Researcher: The target is an SMI1/KNR4 family protein from Curtobacterium: MRQRQTTGVERRQLDALAITPEGFRYPERFQQALAQQPLPEITPFMWLSEYEDQATNWAEIVATQFPARTLVPFAKHEDTDDVFCFEATDHSGNPPVHIIHTFTTPGWEYRGTWSTFDVWWEEMEEQHAAWLAEQEAEED

The starting binder is an antibody Fv: VH: EVQLVESGAEVKKPGSSVKVSCKASGYTFTDYSIHWVRQAPGQGLEWMGGILPKYDITYYAQKFQGRVTITADESTSTAYMELSSLRSEDTAVYYCARRDVYIYNAMDVWGQGTTVTVSS VL: QSALTQPASVSGSLGQSVTISCTGTSSDFFFISVVSWYQQHPGKAPNLMIYETNRASGVSNRFSGSKSGNTASLTISGLQAEDEADYYCSSLNDDEEIVFGGGTKLTVL

Backbone model:
């Protein structure tokens, strides 16, 4: 059984490089997030870089299940099969982010897109704030 | 220009079958799924099933499982829907529609519709 | 198929705005984010207006889509006579089926 270990900045950068398709470039704001210690809070979502091997494992899952796509997974919903992936055919350094529902028949996996990582992150921050407000209300 | 052109109207007797064609043009046929949606007179839209030619995968709504057969011919860029054991309640307009399963989850191009009338 | 609930009819006067709702009955966190909206004039095929919150190509900016919780909304501003039509939302359900709402008849007064 593998215990959870703290992933340092260097570990997260190496894990991202391990799954990088030819020509793909990560957005600058994503690279800045990977450099933070701890990673920015986005509950109820999680960064795949938070845990050792998660990014690599999810990259293999997505590539195996949807071989017609070229995707780089980087985050997911904690409690569902929904995975956030960069569109890796976009080599501009500012790719769209798709939400991909895994463990489904090909043709049913696409669940939405944000035009850039920054737009995605603004929505995740908004949903994280809403989650925090809901937690405070439940504690009262 | 992306187009879907369906076969002409049909009048059928109960118990028979109908096969509607949907010829696609203006795009790479195998990159999109083709779906069949029917609309009975005065009623809403009802999905029947579809086909994704790239993977040779067919989809069927549970309601039509066993009565509908959906196929495609890549050489002619044509999809087909065959509905068997027809009844009067199968009288409807039958649409084909293209769905982008990779970037949009929507039916962005529709055929003109094929009227199928089932009468005794 | 999963139900998507729409009002049966809505009305508005020329130049006003109307909103048509589409509420899902079963979903995970992102279920409603895959809702699309179609306009259908009598005797015509449906026409894609909105996918998720984006306008389809060639669709007037008077049409906008939004979502909140398990409800998607289509808003039509500056109502014109040609907006009088039936409007359907559509989404995916947990059984890998495409579902449509029952449709909303928009009357422009």
């Amino acid at each position: 059984m593998r215990q959870r270990q703290t992933t340092g900045v260097e570990r997260r950068q190496l894990d991202a490089l391990a799954i990088t398709p030819e020509g793909f470039r990560y957005p600058e704001r994503f690279q800045q997030a990977l450099a933070q210690q701890p990673l920015p809070e986005i509950t109820p979502f999680m960064w795949l870089s938070e845990y050792e091997d998660q990014a690599t494992n999810w990259a293999e899952i997505v590539a195996t299940q949807f071989p017609a796509r070229t995707l780089v997974p980087f985050a997911k919903h904690e409690d569902t099969d929904d995975v956030f992936c960069f569109e890796a055919t976009d080599h501009s350094g500012n790719p769209p982010v798709h939400i991909i529902h895994t463990f489904t028949t090909p043709g049913w996996e696409y669940r939405g897109t944000w035009s850039t990582f920054d737009v995605w992150w603004e929505e995740m921050e908004e949903q994280h704030a809403a989650w925090l407000a809901e937690q405070e209300a439940e504690e009262d | 220009e992306v187009q879907l052109v369906e076969s002409g109207a049909e009048v059928k007797k109960p118990g028979s079958s109908v096969k509607v064609s949907c010829k696609a043009s203006g795009y790479t046929f195998t990159d999109y799924s083709i779906h069949w949606v029917r609309q009975a007179p005065g009623q809403g839209l009802e999905w029947m099933g579809g086909i994704l030619p790239k993977y040779d995968i067919t989809y069927y709504a549970q309601k039509f499982q066993g009565r509908v057969t959906i196929t495609a011919d890549e050489s002619t860029s044509t999809a087909y829907m065959e509905l068997s054991s027809l009844r009067s309640e199968d009288t409807a307009v039958y649409y084909c529609a293209r769905r982008d399963v990779y970037i949009y989850n929507a039916m962005d191009v529709w055929g003109q519709g094929t009227t199928v009338t089932v009468s005794s | 198929q999963s139900a998507l609930t729409q009002p049966a009819s809505v009305s508005g006067s020329l130049g006003q705005s109307v909103t048509i709702s589409c509420t899902g009955t079963s979903s995970d966190f992102f279920f409603i984010s895959v809702v699309s909206w179609y306009q259908q004039h009598p005797g015509k095929a449906p026409n894609l207006m909105i996918y998720e919150t984006n306008r389809a190509s060639g669709v007037s900016n008077r049409f906008s889509g939004s979502k909140s919780g398990n409800t998607a909304s289509l808003t039509i501003s500056g109502l014109q006579a040609e907006d009088e039509a039936d409007y359907y939302c559509s989404s995916l359900n947990d059984d890998e089926e495409i579902v449509f709402g029952g449709g909303t008849k928009l009357t422009v007064l």

How does it sit?

Modeller: Every structure and binding effect here is inferred by computation, not observed. Numbering is sequential along each chain; H: and L: mark the binder's heavy and light chains, and unprefixed residues are the target's.

Both chains gather around a target loop, with H:Trp47, H:Tyr59, L:Leu92, L:Glu96 and L:Ile98 against Trp108. CDR-H3 hydrogen-bonds to Arg69, Gly107 and Tyr110, while CDR-L1 reaches a largely hydrophobic patch including Phe45, Phe84 and Ile99.

Researcher: The first trial is H:p.Tyr102Leu. This CDR-H3 tyrosine rests against Ala68 and Arg69, and its backbone hydrogen-bonds to Arg69. I need a binder at least as good as the start. Does this clear that bar?

Modeller: Yes, it is predicted to surpass it, and becomes the current lead. Leucine keeps the backbone bond and Arg69 packing, and L:Glu96 gains packing against Thr105. The ring appears unnecessary, though the contacts hardly explain the gain.

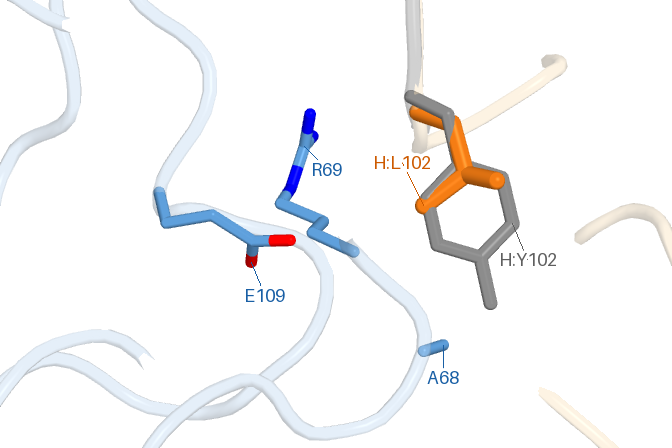
H:p.Tyr102Leu beside Ala68, Arg69 and Glu109, with the old side chain gray, the new one orange and target residues blue. The close-ups each come from a single predicted structure, whose polar contacts are dashed; the text counts only contacts that most of the models share.

Researcher: In H:p.Tyr59Trp/L:p.Glu96Thr, both original residues touch Thr105 and Trp108. The CDR-H2 tyrosine hydrogen-bonds to the Pro106 backbone, the CDR-L3 glutamate to Thr104 and Thr105. Better, worse or tie?

Modeller: Worse than the current lead, as modelled. Both replacements keep only Trp108. The lost hydrogen bonds probably matter, but neither substitution can be blamed alone.

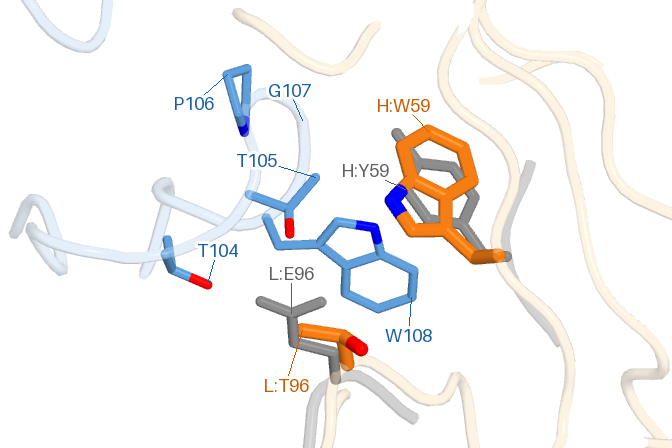
H:p.Tyr59Trp/L:p.Glu96Thr with the target loop from Thr104 to Trp108.

Researcher: L:p.Phe30Met changes a CDR-L1 ring that only grazes Asp82 in the current lead's model. Is predicted binding less or more avid?

Modeller: Less avid, by prediction. Methionine finds no stable contact, and H:Tyr59 and L:Glu96 lose their packing against Thr105. The local contacts offer little explanation.

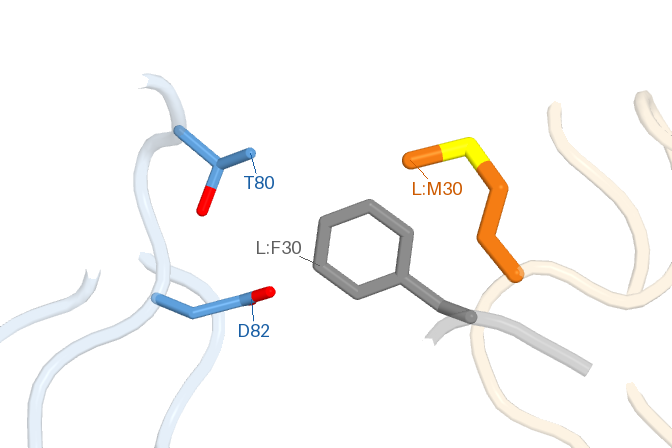
L:p.Phe30Met with Thr80 and Asp82.

Researcher: L:p.Val34Gln replaces a CDR-L1 valine lying against Arg111. Does it at least match the current lead?

Modeller: No, it is predicted to fall short. Glutamine keeps that contact and adds a hydrogen bond to the Arg111 backbone, but H:Val101 and H:Leu102 each lose a contact with Arg69. The longer side chain may shift the fit at CDR-H3's expense, despite added packing elsewhere.

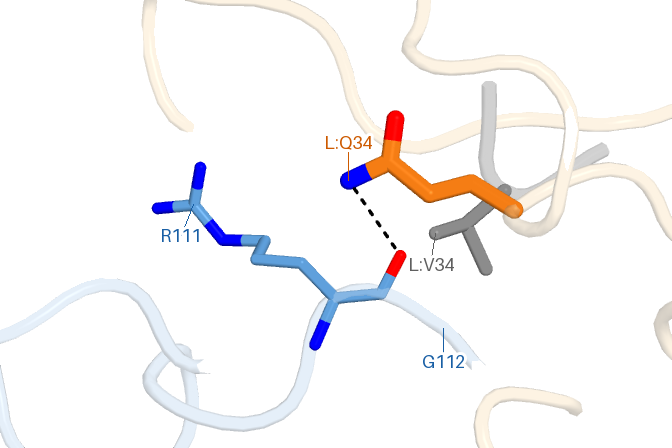
L:p.Val34Gln with Arg111 and Gly112.

Researcher: L:p.Glu52His changes the CDR-L2 glutamate that touches and hydrogen-bonds to Tyr110. Would you tag it better, worse or tie?

Modeller: Worse, computationally. Histidine loses Tyr110 and merely brushes Thr113, while L:Glu96 loses its hold on Thr105. Histidine seems a poor stand-in for the carboxylate as a hydrogen-bond acceptor.

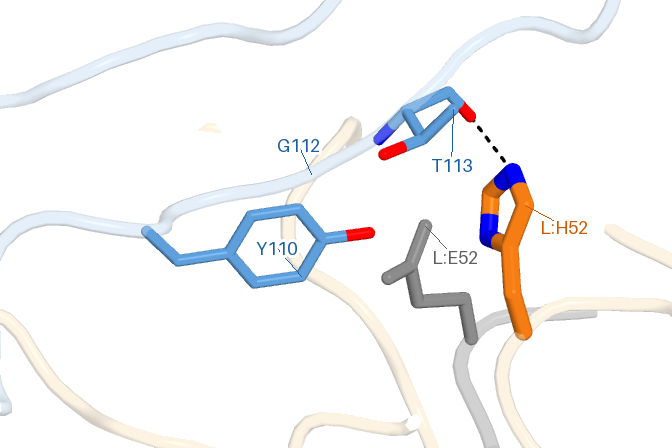
L:p.Glu52His with Tyr110, Gly112 and Thr113.

Researcher: L:p.Glu52Asp shortens that same partner of Tyr110 and keeps its charge. Should it bind less or more avidly than the current lead?

Modeller: Less avidly, the prediction says. Aspartate has no lasting target contact. Charge is apparently insufficient without the reach of glutamate's extra methylene.

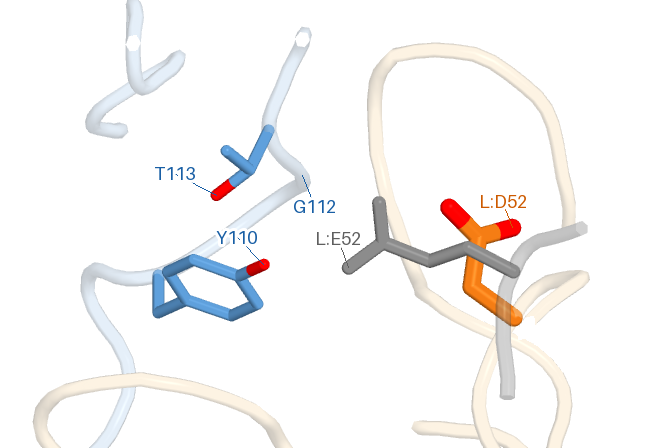
L:p.Glu52Asp with Tyr110, Gly112 and Thr113.

Researcher: H:p.Tyr104Trp/L:p.Glu52Val changes that glutamate along with a CDR-H3 tyrosine that skims Tyr110. Does the pair clear the current lead's bar?

Modeller: No, it is predicted to fall far short. Tryptophan makes no stable contact, valine only grazes Gly112 and Trp114, and the H:Ile103 backbone loses its bond to Tyr110. Releasing Tyr110 on both chains is a plausible cause, though each substitution's share is unknown.

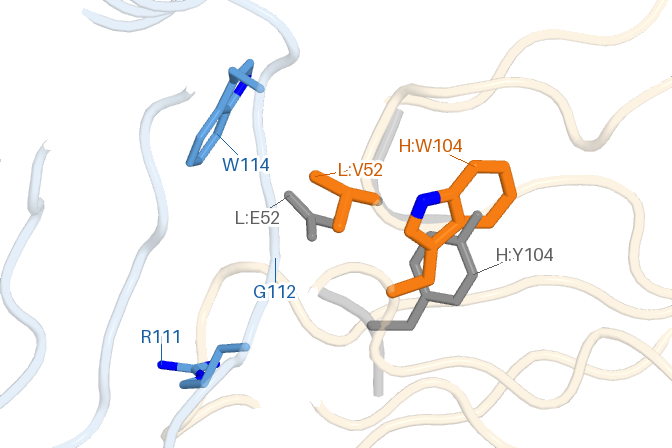
H:p.Tyr104Trp/L:p.Glu52Val with Arg111, Gly112 and Trp114, the old binder overlaid on the new pose.

Researcher: L:p.Glu96Phe replaces the glutamate that bonds to Thr104 and Thr105 and leans on Trp108. Better, worse or tie?

Modeller: Far worse, as computed. Phenylalanine contacts His101, Trp108 and Arg111 but cannot hydrogen-bond to the threonines. Extra packing seems no compensation for that polar anchor.

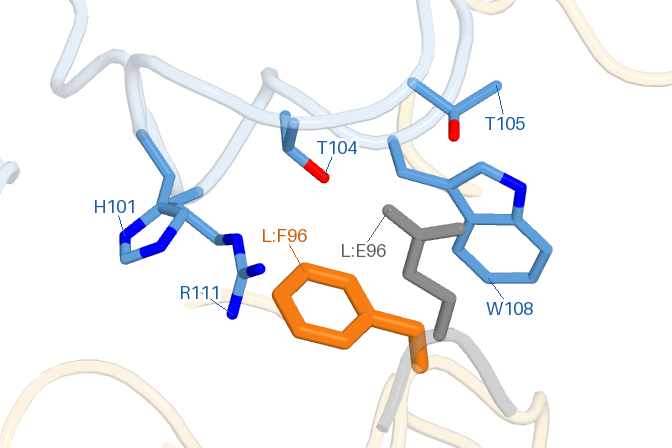
L:p.Glu96Phe with His101, Thr104, Thr105, Trp108 and Arg111.

Researcher: L:p.Asp28Lys/L:p.Phe31Tyr alters CDR-L1 residues that lack stable target contacts in the current lead. Is predicted binding less or more avid?

Modeller: About equally avid in the model, so the current lead stays. Lysine remains unengaged, while tyrosine hydrogen-bonds to Asp82 and His101 and touches Arg111. The cost of taking polar groups out of water may offset those bonds.

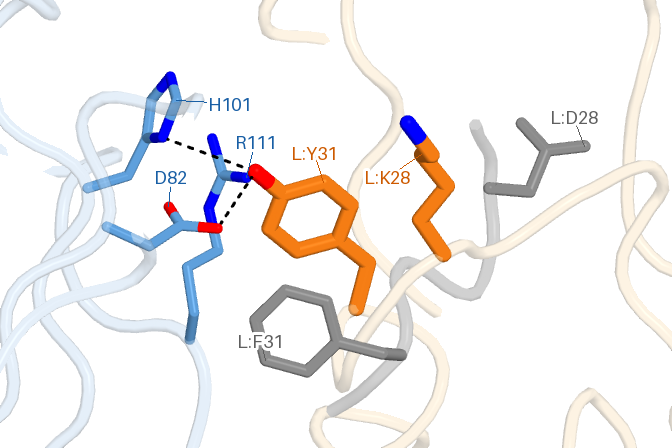
L:p.Asp28Lys/L:p.Phe31Tyr with Asp82, His101 and Arg111, the old binder overlaid on the new pose.

Researcher: Take H:p.Tyr59Phe/L:p.Leu92Ile. The tyrosine touches Thr105 and Trp108 and bonds to the Pro106 backbone; the CDR-L3 leucine meets Trp108. Is this at least as good as the current lead?

Modeller: Yes, it is predicted to surpass it, and both substitutions carry forward. Phenylalanine keeps the packing without the hydrogen bond, isoleucine reaches Arg111 as well as Trp108, and H:Leu102 gains Ala68. A snugger fit around the loop may explain it, but the credit belongs to the pair.

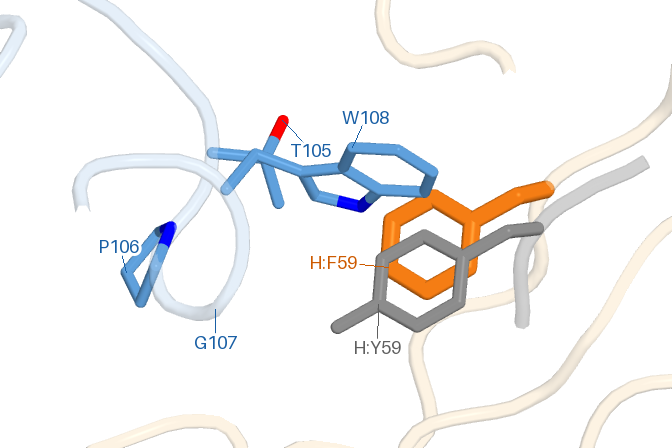
H:p.Tyr59Phe with Thr105, Pro106, Gly107 and Trp108.

Researcher: L:p.Phe29Tyr adds a hydroxyl to a CDR-L1 ring now resting on His77 and Gln127. Better, worse or tie?

Modeller: Better, by prediction, and it becomes the current lead. Tyrosine lies against Phe45 and His77, and neighbouring L:Phe30 gains Arg111, although CDR-H3 sheds some packing. The more polar ring may seat CDR-L1 more favorably.

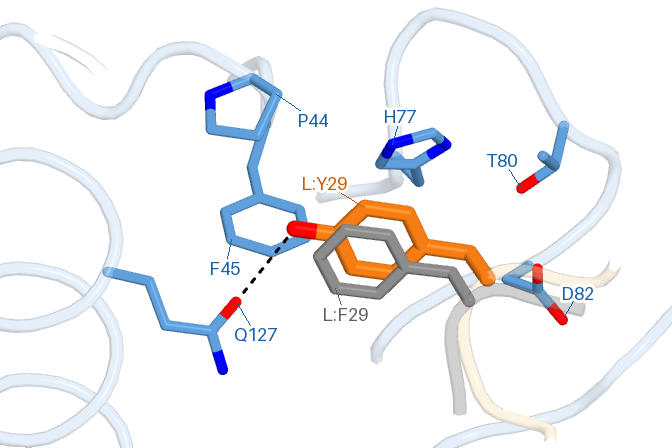
L:p.Phe29Tyr with Phe45, His77, Asp82 and Gln127.

Researcher: L:p.Phe30Leu replaces a ring that now contacts Phe45, Asp82, Phe84, Ile99 and Arg111. Should it bind less or more avidly?

Modeller: Far less avidly, as modelled. Leucine holds none of those contacts, and L:Tyr29 loses Phe45 and His77. Together with the methionine result, this suggests that the patch needs a broad, flat ring, beyond hydrophobicity alone.

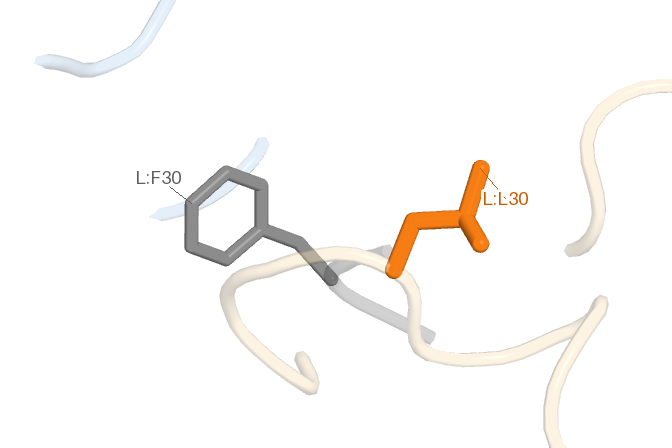
L:p.Phe30Leu, the old binder overlaid on the new pose, with no target residue near enough to draw.

Researcher: L:p.Ile92Glu/L:p.Glu96Val changes the isoleucine against Trp108 and Arg111, and the glutamate bonded to Thr104 and Thr105. Does it clear the current lead's bar?

Modeller: No, it is predicted to fall far short. The pose is too uncertain to assign contacts. Removing the threonines' partner and placing a charge beside Trp108 could each contribute.

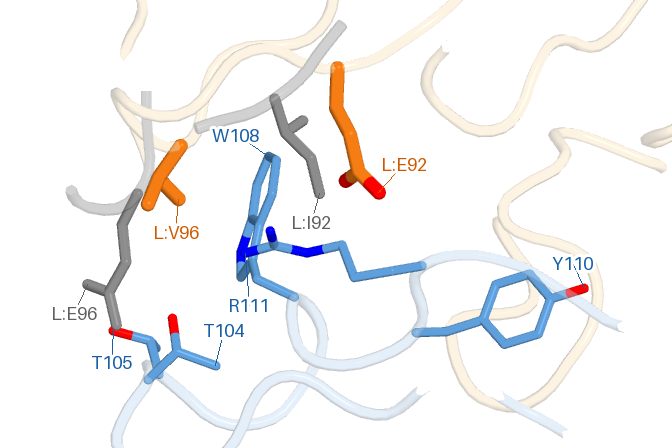
L:p.Ile92Glu/L:p.Glu96Val with Thr104, Thr105, Trp108 and Arg111.

Researcher: L:p.Tyr29Ser puts a small hydroxyl side chain where tyrosine meets Phe45 and His77. Better, worse or tie?

Modeller: Worse, computationally. Serine makes no lasting contact, and L:Phe30 loses Asp82 and Arg111. Tyrosine's benefit probably depends on its ring.

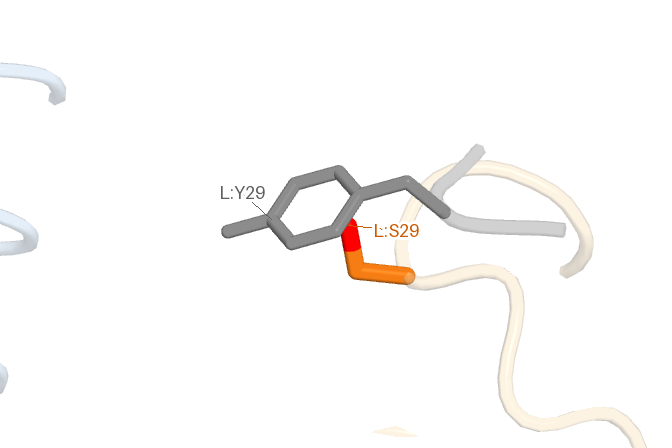
L:p.Tyr29Ser, the old binder overlaid on the new pose, with no target residue within drawing range.

Researcher: L:p.Ile92Met swaps the branched side chain against Trp108 and Arg111 for a flexible one. Is predicted binding less or more avid?

Modeller: Far less avid than the current lead, in the model. Methionine keeps only Trp108, H:His35 loses its contact with that residue, and L:Phe30 leaves Phe45 and Phe84. Isoleucine's compact shape may support the surrounding interface.

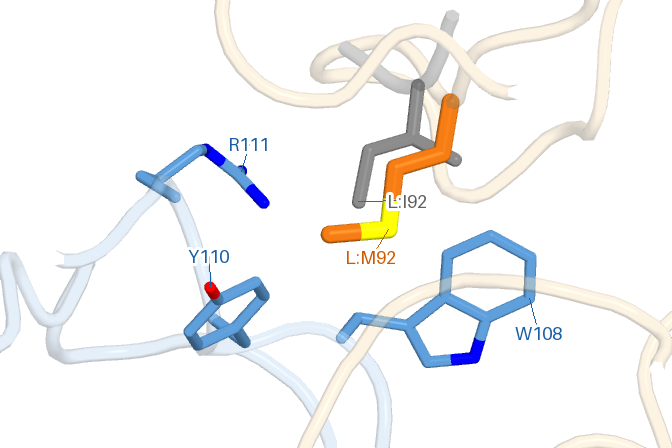
L:p.Ile92Met with Trp108, Tyr110 and Arg111.

Researcher: L:p.Glu96Trp puts an indole where glutamate bonds to Thr104 and Thr105 and touches Trp108. Does it at least match the current lead?

Modeller: No, it is predicted to fall far short, and no reliable pose emerges. As with phenylalanine, a large ring probably cannot replace the carboxylate's hydrogen bonds.

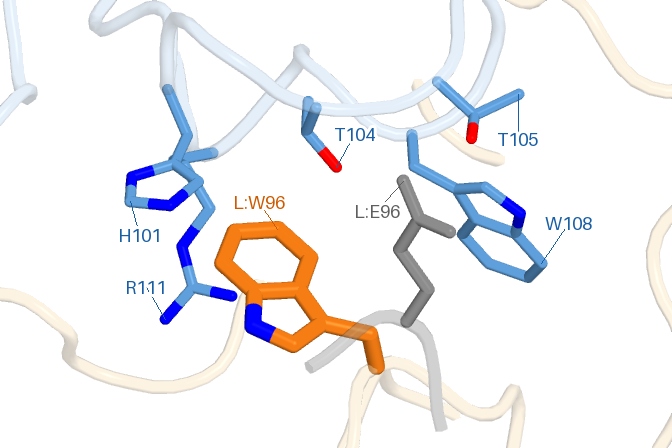
L:p.Glu96Trp with His101, Thr104, Thr105, Trp108 and Arg111.

Researcher: H:p.Leu102Asp replaces the leucine that touches Arg69 and bonds to it through the backbone. Better, worse or tie?

Modeller: Roughly a tie, as computed, so leucine stays. Aspartate keeps the backbone bond, loses the packing and sits near the similarly charged Glu109. The backbone bond may be what chiefly matters here, leaving some freedom for the side chain.

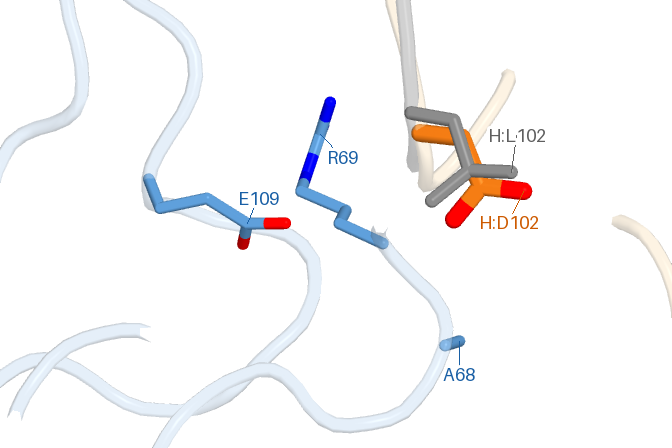
H:p.Leu102Asp with Ala68, Arg69 and Glu109.

Researcher: Which design comes out best overall?

Modeller: The one carrying H:p.Tyr59Phe/H:p.Tyr102Leu/L:p.Phe29Tyr/L:p.Leu92Ile. It is predicted to bind far better than the start, with a confidently modelled interface.

Its sequence is: VH: EVQLVESGAEVKKPGSSVKVSCKASGYTFTDYSIHWVRQAPGQGLEWMGGILPKYDITFYAQKFQGRVTITADESTSTAYMELSSLRSEDTAVYYCARRDVLIYNAMDVWGQGTTVTVSS VL: QSALTQPASVSGSLGQSVTISCTGTSSDYFFISVVSWYQQHPGKAPNLMIYETNRASGVSNRFSGSKSGNTASLTISGLQAEDEADYYCSSINDDEEIVFGGGTKLTVL

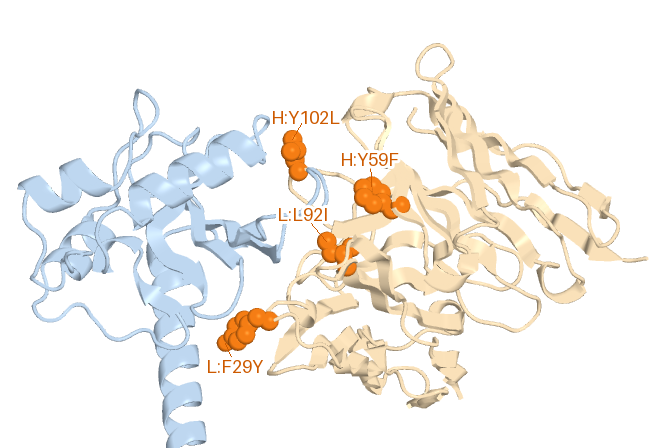
The final complex, with the target pale blue, the binder pale orange and side chains that differ from the start as orange spheres.

Researcher: What does this target want from a binder?

Modeller: The predictions favor close packing around Trp108, with H:Phe59 and L:Ile92 together alongside H:His35, H:Trp47 and L:Ile98. They favor aromatic rings on the Phe45 patch: tyrosine at L:29 and, especially, phenylalanine at L:30. They also favor glutamate at L:96 for Thr104 and Thr105, glutamate at L:52 to reach Tyr110, and valine over glutamine at L:34. CDR-H3 supplies backbone hydrogen bonds to Arg69 and Tyr110, with leucine or aspartate acceptable at H:102.

They argue against removing the rings at L:29 or L:30, shortening or replacing either glutamate, and putting methionine at L:92. Added contacts alone do not ensure better predicted binding, particularly when they come at the expense of these anchors.